Side-chain replacements in a nanobody against calpastatin

A proline in a short loop between two helices marks the site considered here on calpastatin from Rhodobacterales. The binder is a nanobody of 118 residues. Structures and outcomes alike are computed rather than measured, with each effect coming from a comparison of predicted interfaces.

The target sequence, possibly one domain of the protein: MAELSEFVAAQERCWPEVVSELTAGAKRTHWIWWVFPQLAVLGRSQRATHFGLSGLDEAAHYLAHPVLGPRLETAASLLLRHRGHDPEDMLGSVDALKVRSSMTLFEAVPGASECFAGVLDEMYGGSRCDTTRAHVRR

The starting nanobody: EVQLVESGGGLVQPGGSLTLSCAASGFTFSRATMAWYRQAPGKKRELVAGISTHGITLYMDSVKGRFTISRDNAKNSVYLQMNSLRAEDTAVYYCAASEMTPDNITYWGQGTLVTVSS

In silico complex, binder last:
């Protein structure tokens, strides 16, 4: 699994595109793995598994990272500007599911921003990723 | 004007302790992720510890268990308690603040020198 510094490095290559595409409400380039990480157990490719998180502890460390934490909140907030639009239309069907899984993971971190739950409630009809919930349940 | 003013650096023997402080002004402190970075001579600046707006913490592996980051939102201050100091901890330590904006701007202090030497 990737170190947090690898997420930073990957984002440095694409962060302007991430902001531009999310602001426009239409993802056009390939960045989902580094920007909306999900649990590694959900990964179906080597890349998705490598950039997957092991659980709540790593998600908490991700949120405490001075680059990654603020960027994830920014990305979630930019999505919320498009509440009322279908996430599949914005992201495509596969990436929309990855974002749902990512937001389900991060909302479960104690002290997490309300924006993660906000994406799930306002853009996914309150639907959570069941696999993620089962994994973070103790 | 954004200001981050570090203090508490100095010379200390191996195994000793120091507390670094960073006083912040010119931005909404409670809405910023705070961090300590360090830069040893000839090396790149590296993240030492981070603390979210809600107190979630992160430490680099080599300092985990020895260093503690904390914040006091009422005093607009972030702290780094450094225990069991080693020669490899010698560096200039920088306070950093990162606001939640699309540009993800980071503000930096001027740094405080920590020297760990017998």
């Amino acid at each position: 699994m990737a170190e947090l510094s690898e997420f930073v490095a990957a984002q440095e290559r694409c962060w302007p595109e991430v902001v531009s595409e999310l602001t426009a409400g239409a993802k056009r380039t390939h960045w989902i793995w580094w920007v909306f990480p999900q649990l590694a157990v959900l990964g179906r490719s080597q890349r998705a598994t490598h950039f997957g998180l092991s659980g709540l502890d790593e998600a908490a460390h991700y949120l405490a990272h001075p680059v990654l934490g603020p960027r994830l909140e920014t990305a979630a907030s930019l999505l919320l500007r498009h509440r009322g639009h279908d996430p599949e239309d914005m992201l495509g069907s596969v990436d929309a599911l990855k974002v749902r899984s990512s937001m389900t993971l991060f909302e479960a971190v104690p002290g997490a921003s309300e924006c993660f739950a906000g994406v799930l409630d306002e853009m996914y009809g309150g639907s959570r990723c069941d696999t993620t919930r089962a994994h973070v349940r103790r | 004007e954004v200001q981050l003013v570090e203090s508490g650096g100095g010379l200390v023997q191996p195994g000793g302790s120091l507390t670094l402080s960073c006083a912040a002004s010119g931005f909404t402190f409670s809405r910023a992720t705070m961090a300590w970075y360090r830069q040893a001579p000839g090396k790149k600046r590296e993240l030492v510890a981070g603390i979210s707006t809600h107190g979630i913490t992160l430490y680099m592996d080599s300092v985990k268990g020895r260093f503690t980051i904390s914040r006091d939102n009422a005093k607009n201050s972030v702290y780094l308690q450094m225990n069991s100091l080693r020669a490899e901890d010698t560096a200039v330590y920088y306070c950093a603040a990162s606001e939640m904006t699309p540009d993800n701007i980071t503000y930096w202090g001027q740094g405080t020198l920590v020297t760990v030497s017998s």

Numbering runs sequentially along each chain and follows no antibody scheme. The proline is target P66, surrounded at the start by binder T33 and A35 of CDR1 and framework residues Y37 and L47. CDR2 meets the target helix before it, and CDR3 the helix after. Every replacement is in the binder, and each variant is made from and compared with the current lead, initially the starting nanobody.

In CDR3, P102 makes a backbone hydrogen bond to target W15. How does predicted affinity compare in a variant with P to S at position 102? It is roughly unchanged, and the current lead stays. Serine only brushes target W15, V19 and T74, which suggests that neither the ring nor that hydrogen bond is essential here.

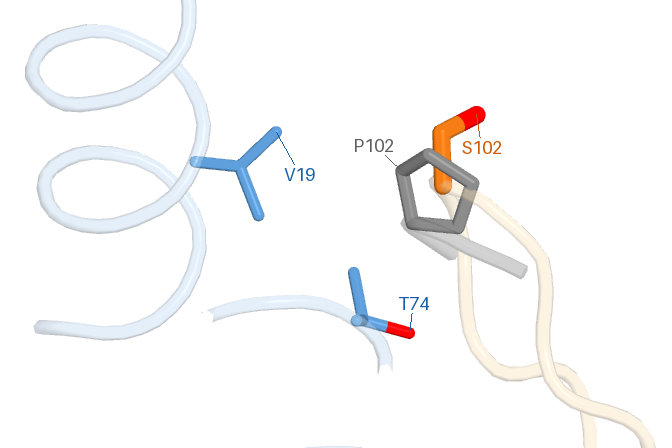
P to S at position 102 beside target V19 and T74, with the old side chain gray, the new one orange and target residues blue. Here and below, any dashes link polar atoms that lie close in one sampled model; only those that persist from model to model count as bonds in the text.

In CDR2, I51 grazes target A64, while L58 rests against target L4, H61, A64 and H65. Do I to W at position 51 and L to T at position 58 together disrupt the modelled association? Yes, severely, and both are dropped. The nanobody can no longer be placed reliably. Tryptophan may be too bulky, or threonine too short to cover leucine's patch, but the pair cannot tell us which.

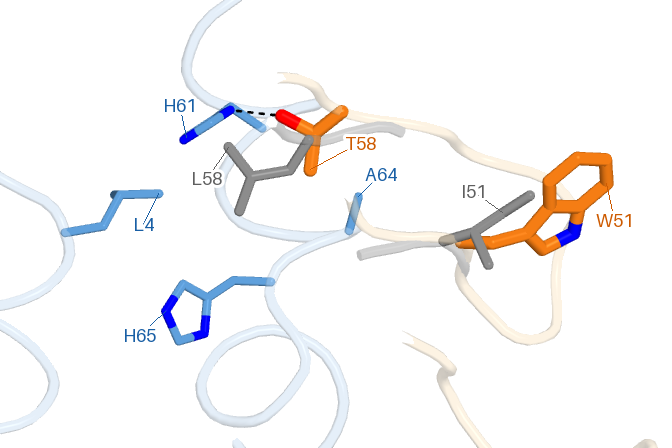
L to T at position 58 and I to W at position 51, with target L4, H61, A64 and H65.

S98 in CDR3 hydrogen-bonds to the backbone of target P66. True or false: S to V at position 98 weakens predicted binding? False, it strengthens it, and this variant becomes the current lead. Valine gives up the hydrogen bond but lies against target P66 and P70, and binder M100 and N104 also gain contact with P70. Covering both proline rings is probably worth more than the lost bond.

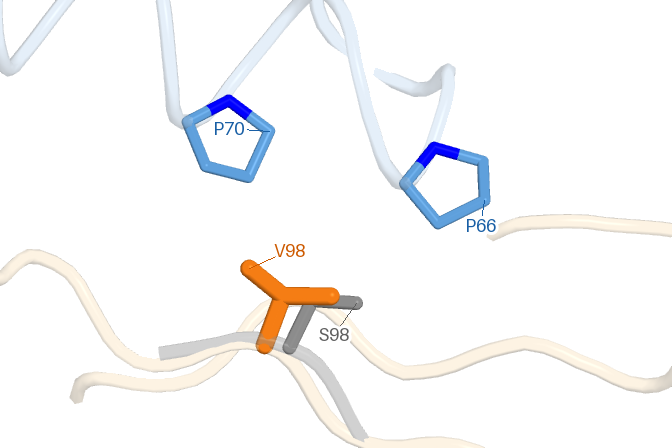
S to V at position 98, with target P66 and P70.

H54 in CDR2 leans on target G111 and hydrogen-bonds to its backbone. N104 in CDR3 contacts target P70 and R71 and hydrogen-bonds to T74. Does combining H to Y at position 54 with N to W at position 104 improve or worsen predicted binding? It worsens it greatly, and neither is kept. No dependable arrangement of the complex emerges. Larger rings could crowd these sites or break their hydrogen bonds, though the blame cannot be divided.

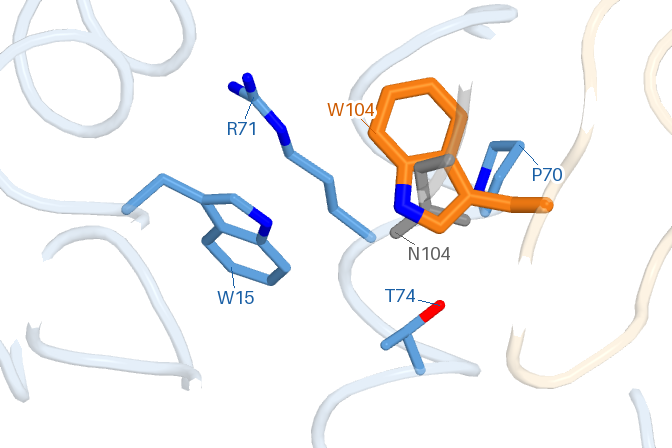
N to W at position 104, with target W15, P70, R71 and T74.

Binder L58 covers target L4, H61, A64 and H65, and T101 in CDR3 makes a backbone hydrogen bond to target T74. What happens with L to Y at position 58 plus T to Q at position 101? Predicted binding falls sharply, so the current lead stands. Tyrosine loses target H61 while keeping the other neighbors, and glutamine scarcely reaches T74. A flat ring may fit the patch less well than leucine does, but either replacement could be responsible.

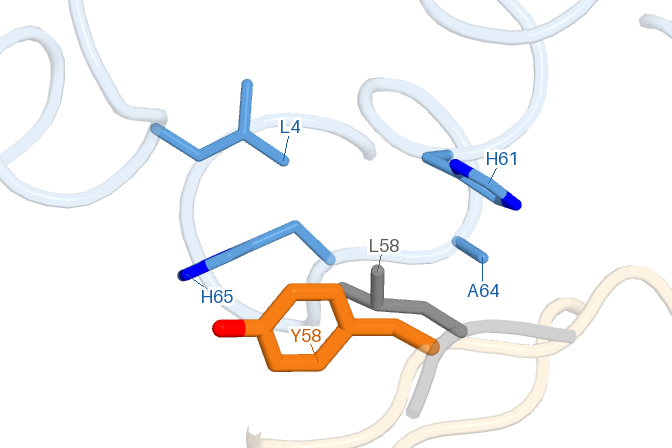
L to Y at position 58, with target L4, H61, A64 and H65.

M100 in CDR3 lies against target P70 and E73. Imagine a variant differing only by M to P at position 100: how does its computed affinity compare? It is higher, and the replacement is carried forward. Proline keeps both contacts and adds a backbone hydrogen bond to target T74, although binder N104 leaves target P70. Because proline restricts the backbone, it may hold CDR3 in a shape that suits this helix.

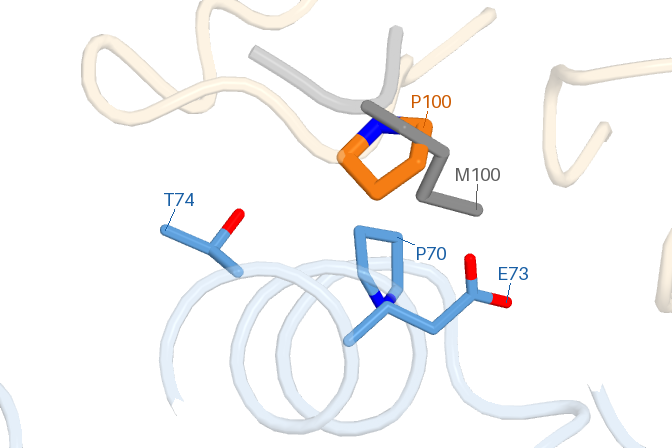
M to P at position 100, with target P70, E73 and T74.

I56 in CDR2 sits on target A60 and A64. Does I to A at position 56 disrupt the modelled association? No, it is essentially unaffected, and the current lead keeps isoleucine. Alanine retains only target A60, so isoleucine's reach to A64 seems to add little in this setting.

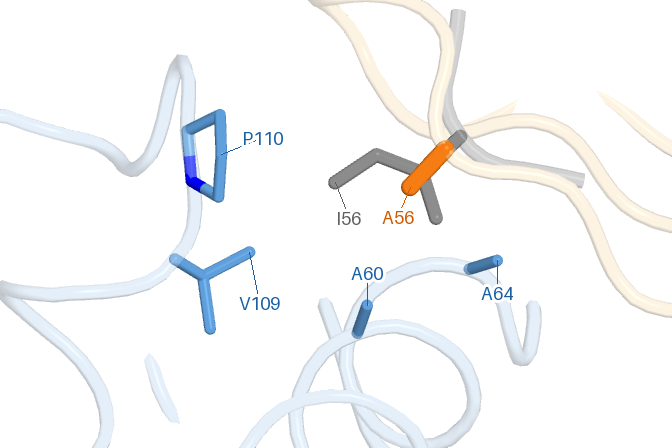
I to A at position 56, with target A60, A64, V109 and P110.

T33 in CDR1 now touches both target P66 and P70. True or false: T to P at position 33 makes a weaker predicted binder? True, far weaker, and it is discarded. The new proline keeps only target P70. Binder P100 loses its contacts with target P70, E73 and T74, while binder N104 regains P70. Proline lacks a backbone NH and may distort this segment enough to displace neighboring CDR3.

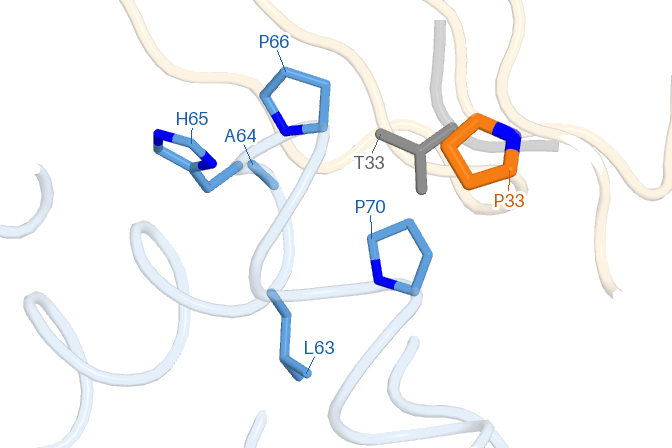
T to P at position 33, with target L63, A64, H65, P66 and P70.

Binder H54 touches and hydrogen-bonds to target G111, and binder V98 spans target P66 and P70. Do H to G at position 54 and V to N at position 98 improve or worsen predicted binding? They improve it, and both enter the current lead. Glycine hardly meets G111, while asparagine still covers both prolines. Binder I56 gains target L63 and binder P102 gains target T74, though binder N104 loses its hydrogen bond to T74. Glycine may let CDR2 settle closer, but neither replacement can be credited alone.

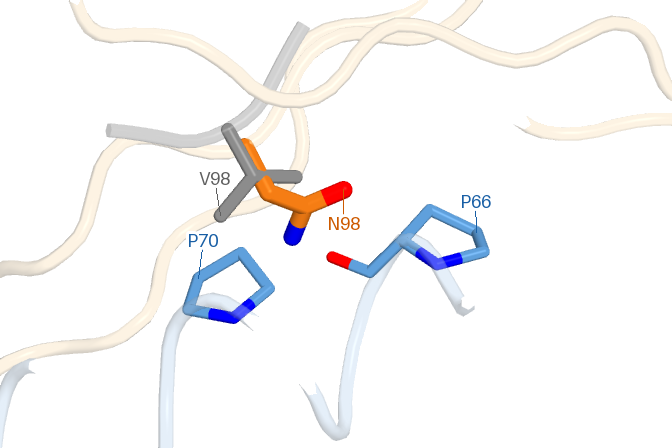
V to N at position 98, with target P66 and P70.

T57 in CDR2 only skims target H61 and A64. What happens on introducing T to M at position 57? Predicted binding stays put, and threonine is retained. Methionine makes the same faint contacts, probably because its extra length is directed away from the target.

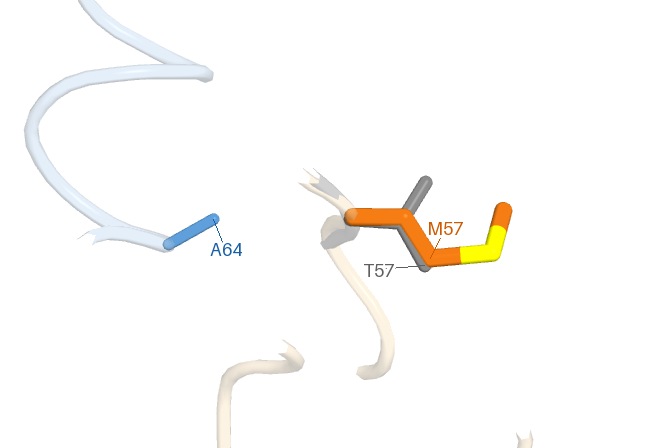
T to M at position 57, with target A64.

S52 in CDR2 lightly touches target L63 and A64, while D103 in CDR3 has no consistent target partner. How does expected affinity compare after S to T at position 52 and D to E at position 103? It is comparable, and neither is adopted. Threonine settles against target A64, glutamate remains unengaged, and binder N98 gains a hydrogen bond to the backbone of target P66. Added contacts evidently need not bring a predicted gain.

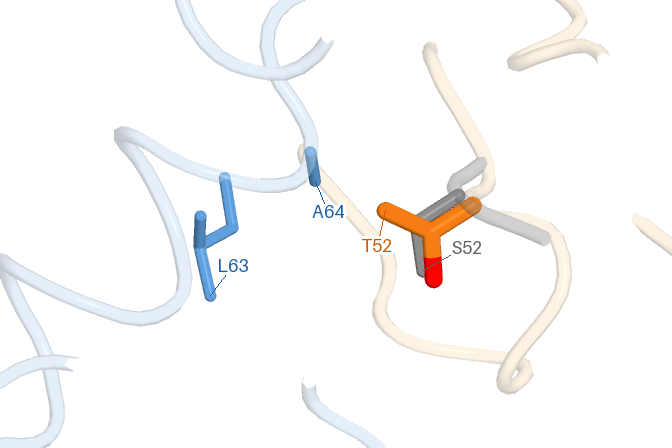
S to T at position 52, with target L63 and A64.

Neither T53 nor G55 in CDR2 keeps a lasting contact with the target. Do T to S at position 53 and G to D at position 55 disrupt the modelled association? No, they promote it, and this variant becomes the current lead. Serine just grazes target E73, and aspartate finds no regular partner. The contacts do not explain the gain, though either replacement might alter the loop's preferred shape.

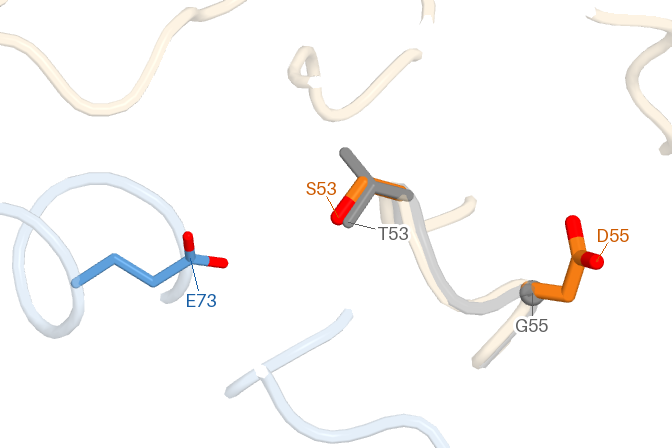
T to S at position 53 and G to D at position 55, with target E73.

Binder T33 meets target P66 and P70, and binder I56 now reaches target A60, L63, A64 and G111. True or false: T to R at position 33 with I to T at position 56 weakens predicted binding? True, by a wide margin, and both are rejected. The nanobody's placement becomes uncertain. Long, charged arginine may not fit beside the prolines, and threonine brings a hydroxyl to a nonpolar patch, but their effects are not separated.

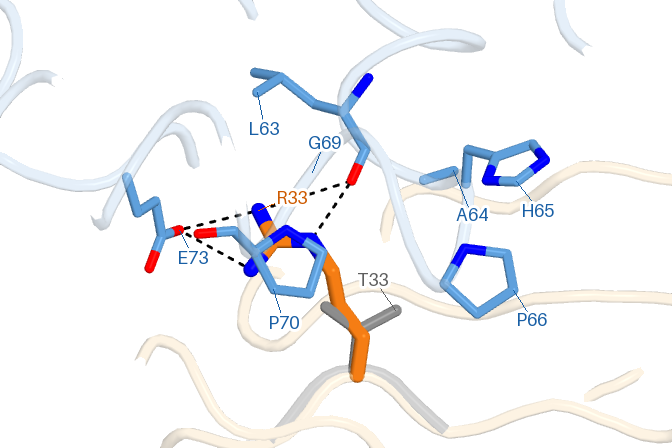
T to R at position 33, with target L63, A64, H65, P66, G69, P70 and E73.

Binder T101 still makes its backbone hydrogen bond to target T74. Does T to Q at position 101, on its own, improve or worsen predicted binding? Neither; it looks neutral, and the current lead stays. Glutamine preserves the bond, as a backbone interaction allows, although binder N104 loses target W15. This points to tyrosine at position 58 as the likelier cause of the earlier paired loss, with the caution that the current lead has changed since.

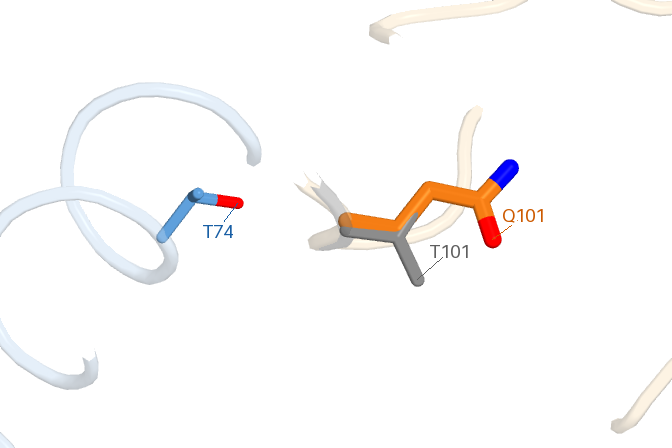
T to Q at position 101, with target T74.

Binder S52 makes only glancing contact with target L63 and A64. What happens with S to E at position 52? Predicted binding drops steeply, and serine stays. There is no trustworthy placement from which to read new contacts. Since threonine is tolerated here, the likely explanation is a tight, nonpolar space that accepts a small side chain but not a long, charged one.

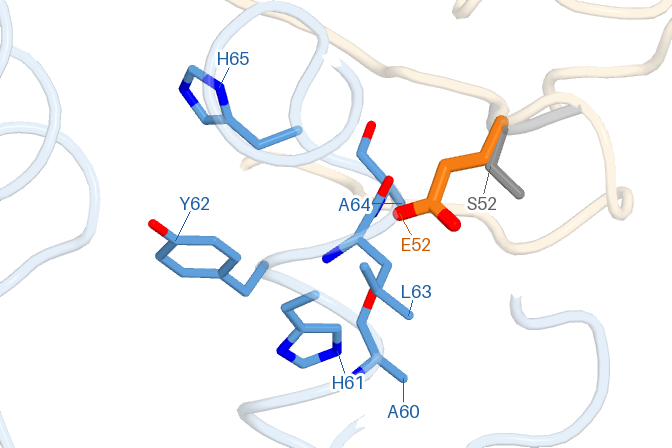
S to E at position 52, laid onto the current lead's pose, with target A60, H61, Y62, L63, A64 and H65.

Binder G54 only just reaches target G111. Imagine G to Y at position 54 as the sole difference: how does computed affinity compare? It is lower, so glycine is kept. Tyrosine lies against target L63, G111, A112 and S113, but binder I56 loses L63 and G111. The ring appears to take over its neighbor's surface, and it may also have contributed to the earlier loss alongside tryptophan at position 104.

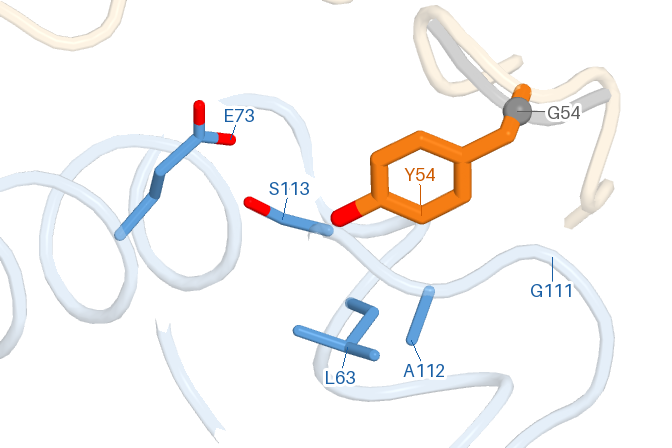
G to Y at position 54, with target L63, E73, G111, A112 and S113.

Binder T33 rests on target P66 and P70. Does T to V at position 33 disrupt the modelled association? No, it is about the same, and threonine remains. Valine has nearly the same branched shape and touches both prolines, suggesting that shape matters here more than the hydroxyl.

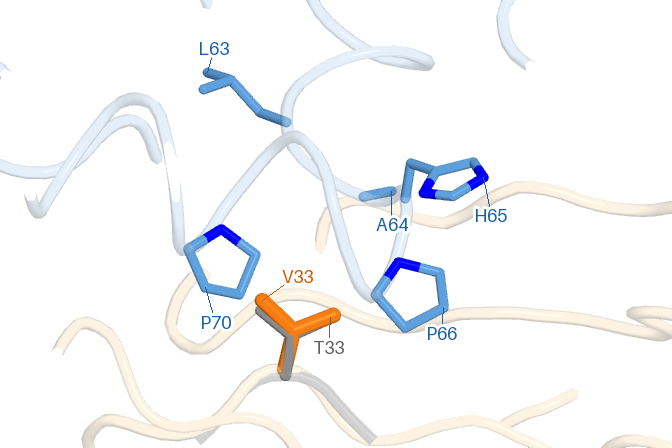
T to V at position 33, with target L63, A64, H65, P66 and P70.

Binder T57 sits at the margin of target H61 and A64. True or false: T to I at position 57 weakens predicted binding? False; it barely shifts, and the current lead is unchanged. Isoleucine stays just as marginal, as does methionine, so this side chain probably contributes little to the interface.

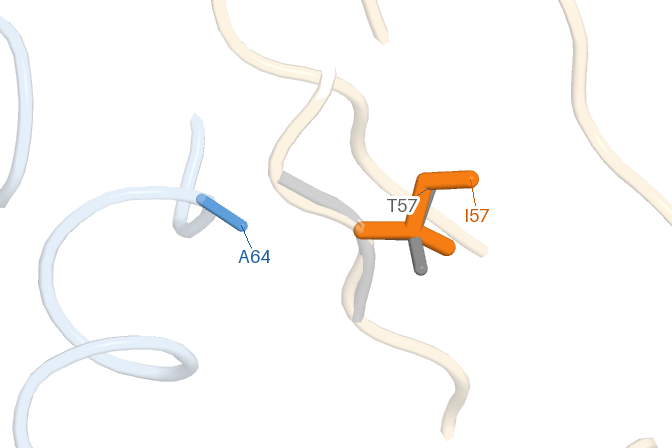
T to I at position 57, with target A64.

The best design overall carries T to S at position 53, H to G at position 54, G to D at position 55, S to N at position 98 (by way of valine) and M to P at position 100. It is predicted to bind far better than the start, and its interface is modelled with confidence.

Its sequence: EVQLVESGGGLVQPGGSLTLSCAASGFTFSRATMAWYRQAPGKKRELVAGISSGDITLYMDSVKGRFTISRDNAKNSVYLQMNSLRAEDTAVYYCAANEPTPDNITYWGQGTLVTVSS

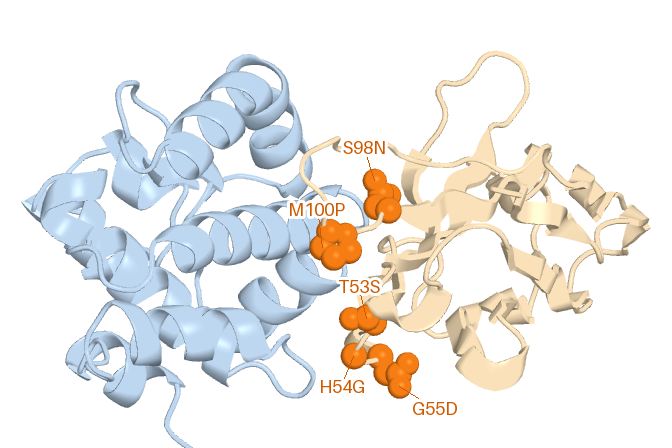
The whole final complex, with the target pale blue, the binder pale orange and side chains that differ from the start as orange spheres.

The predictions favor a binder that encloses target P66 and extends onto P70. Binder A35, Y37 and L47 touch P66, though no variant tests them, while positions 33 and 98 span both prolines. Compact side chains suit that job: threonine or valine at 33, and valine or asparagine at 98. In CDR3, proline is favored at 100, and the backbone at 100 and 101 hydrogen-bonds to target T74. Binder P102 and N104 extend the interface to target V19, W15 and R71.

In CDR2, the predictions favor keeping leucine at 58 against target L4, H61, A64 and H65, and a small residue at 52. Isoleucine at 56 covers a nonpolar patch, although alanine is tolerated in an earlier setting. Serine, glycine and aspartate suit positions 53 to 55, each having arrived in a paired replacement. Binder positions 57, 101, 102 and 103 can accept the alternatives tried without clear gain.

The predictions disfavor proline at binder position 33, glutamate at 52 and tyrosine at 54. On the evidence of pairs only, they also warn against arginine at 33, tryptophan at 51 or 104, threonine at 56, and threonine or tyrosine at 58. Overall, they favor modest side chains fitted closely around the target's two prolines over added bulk.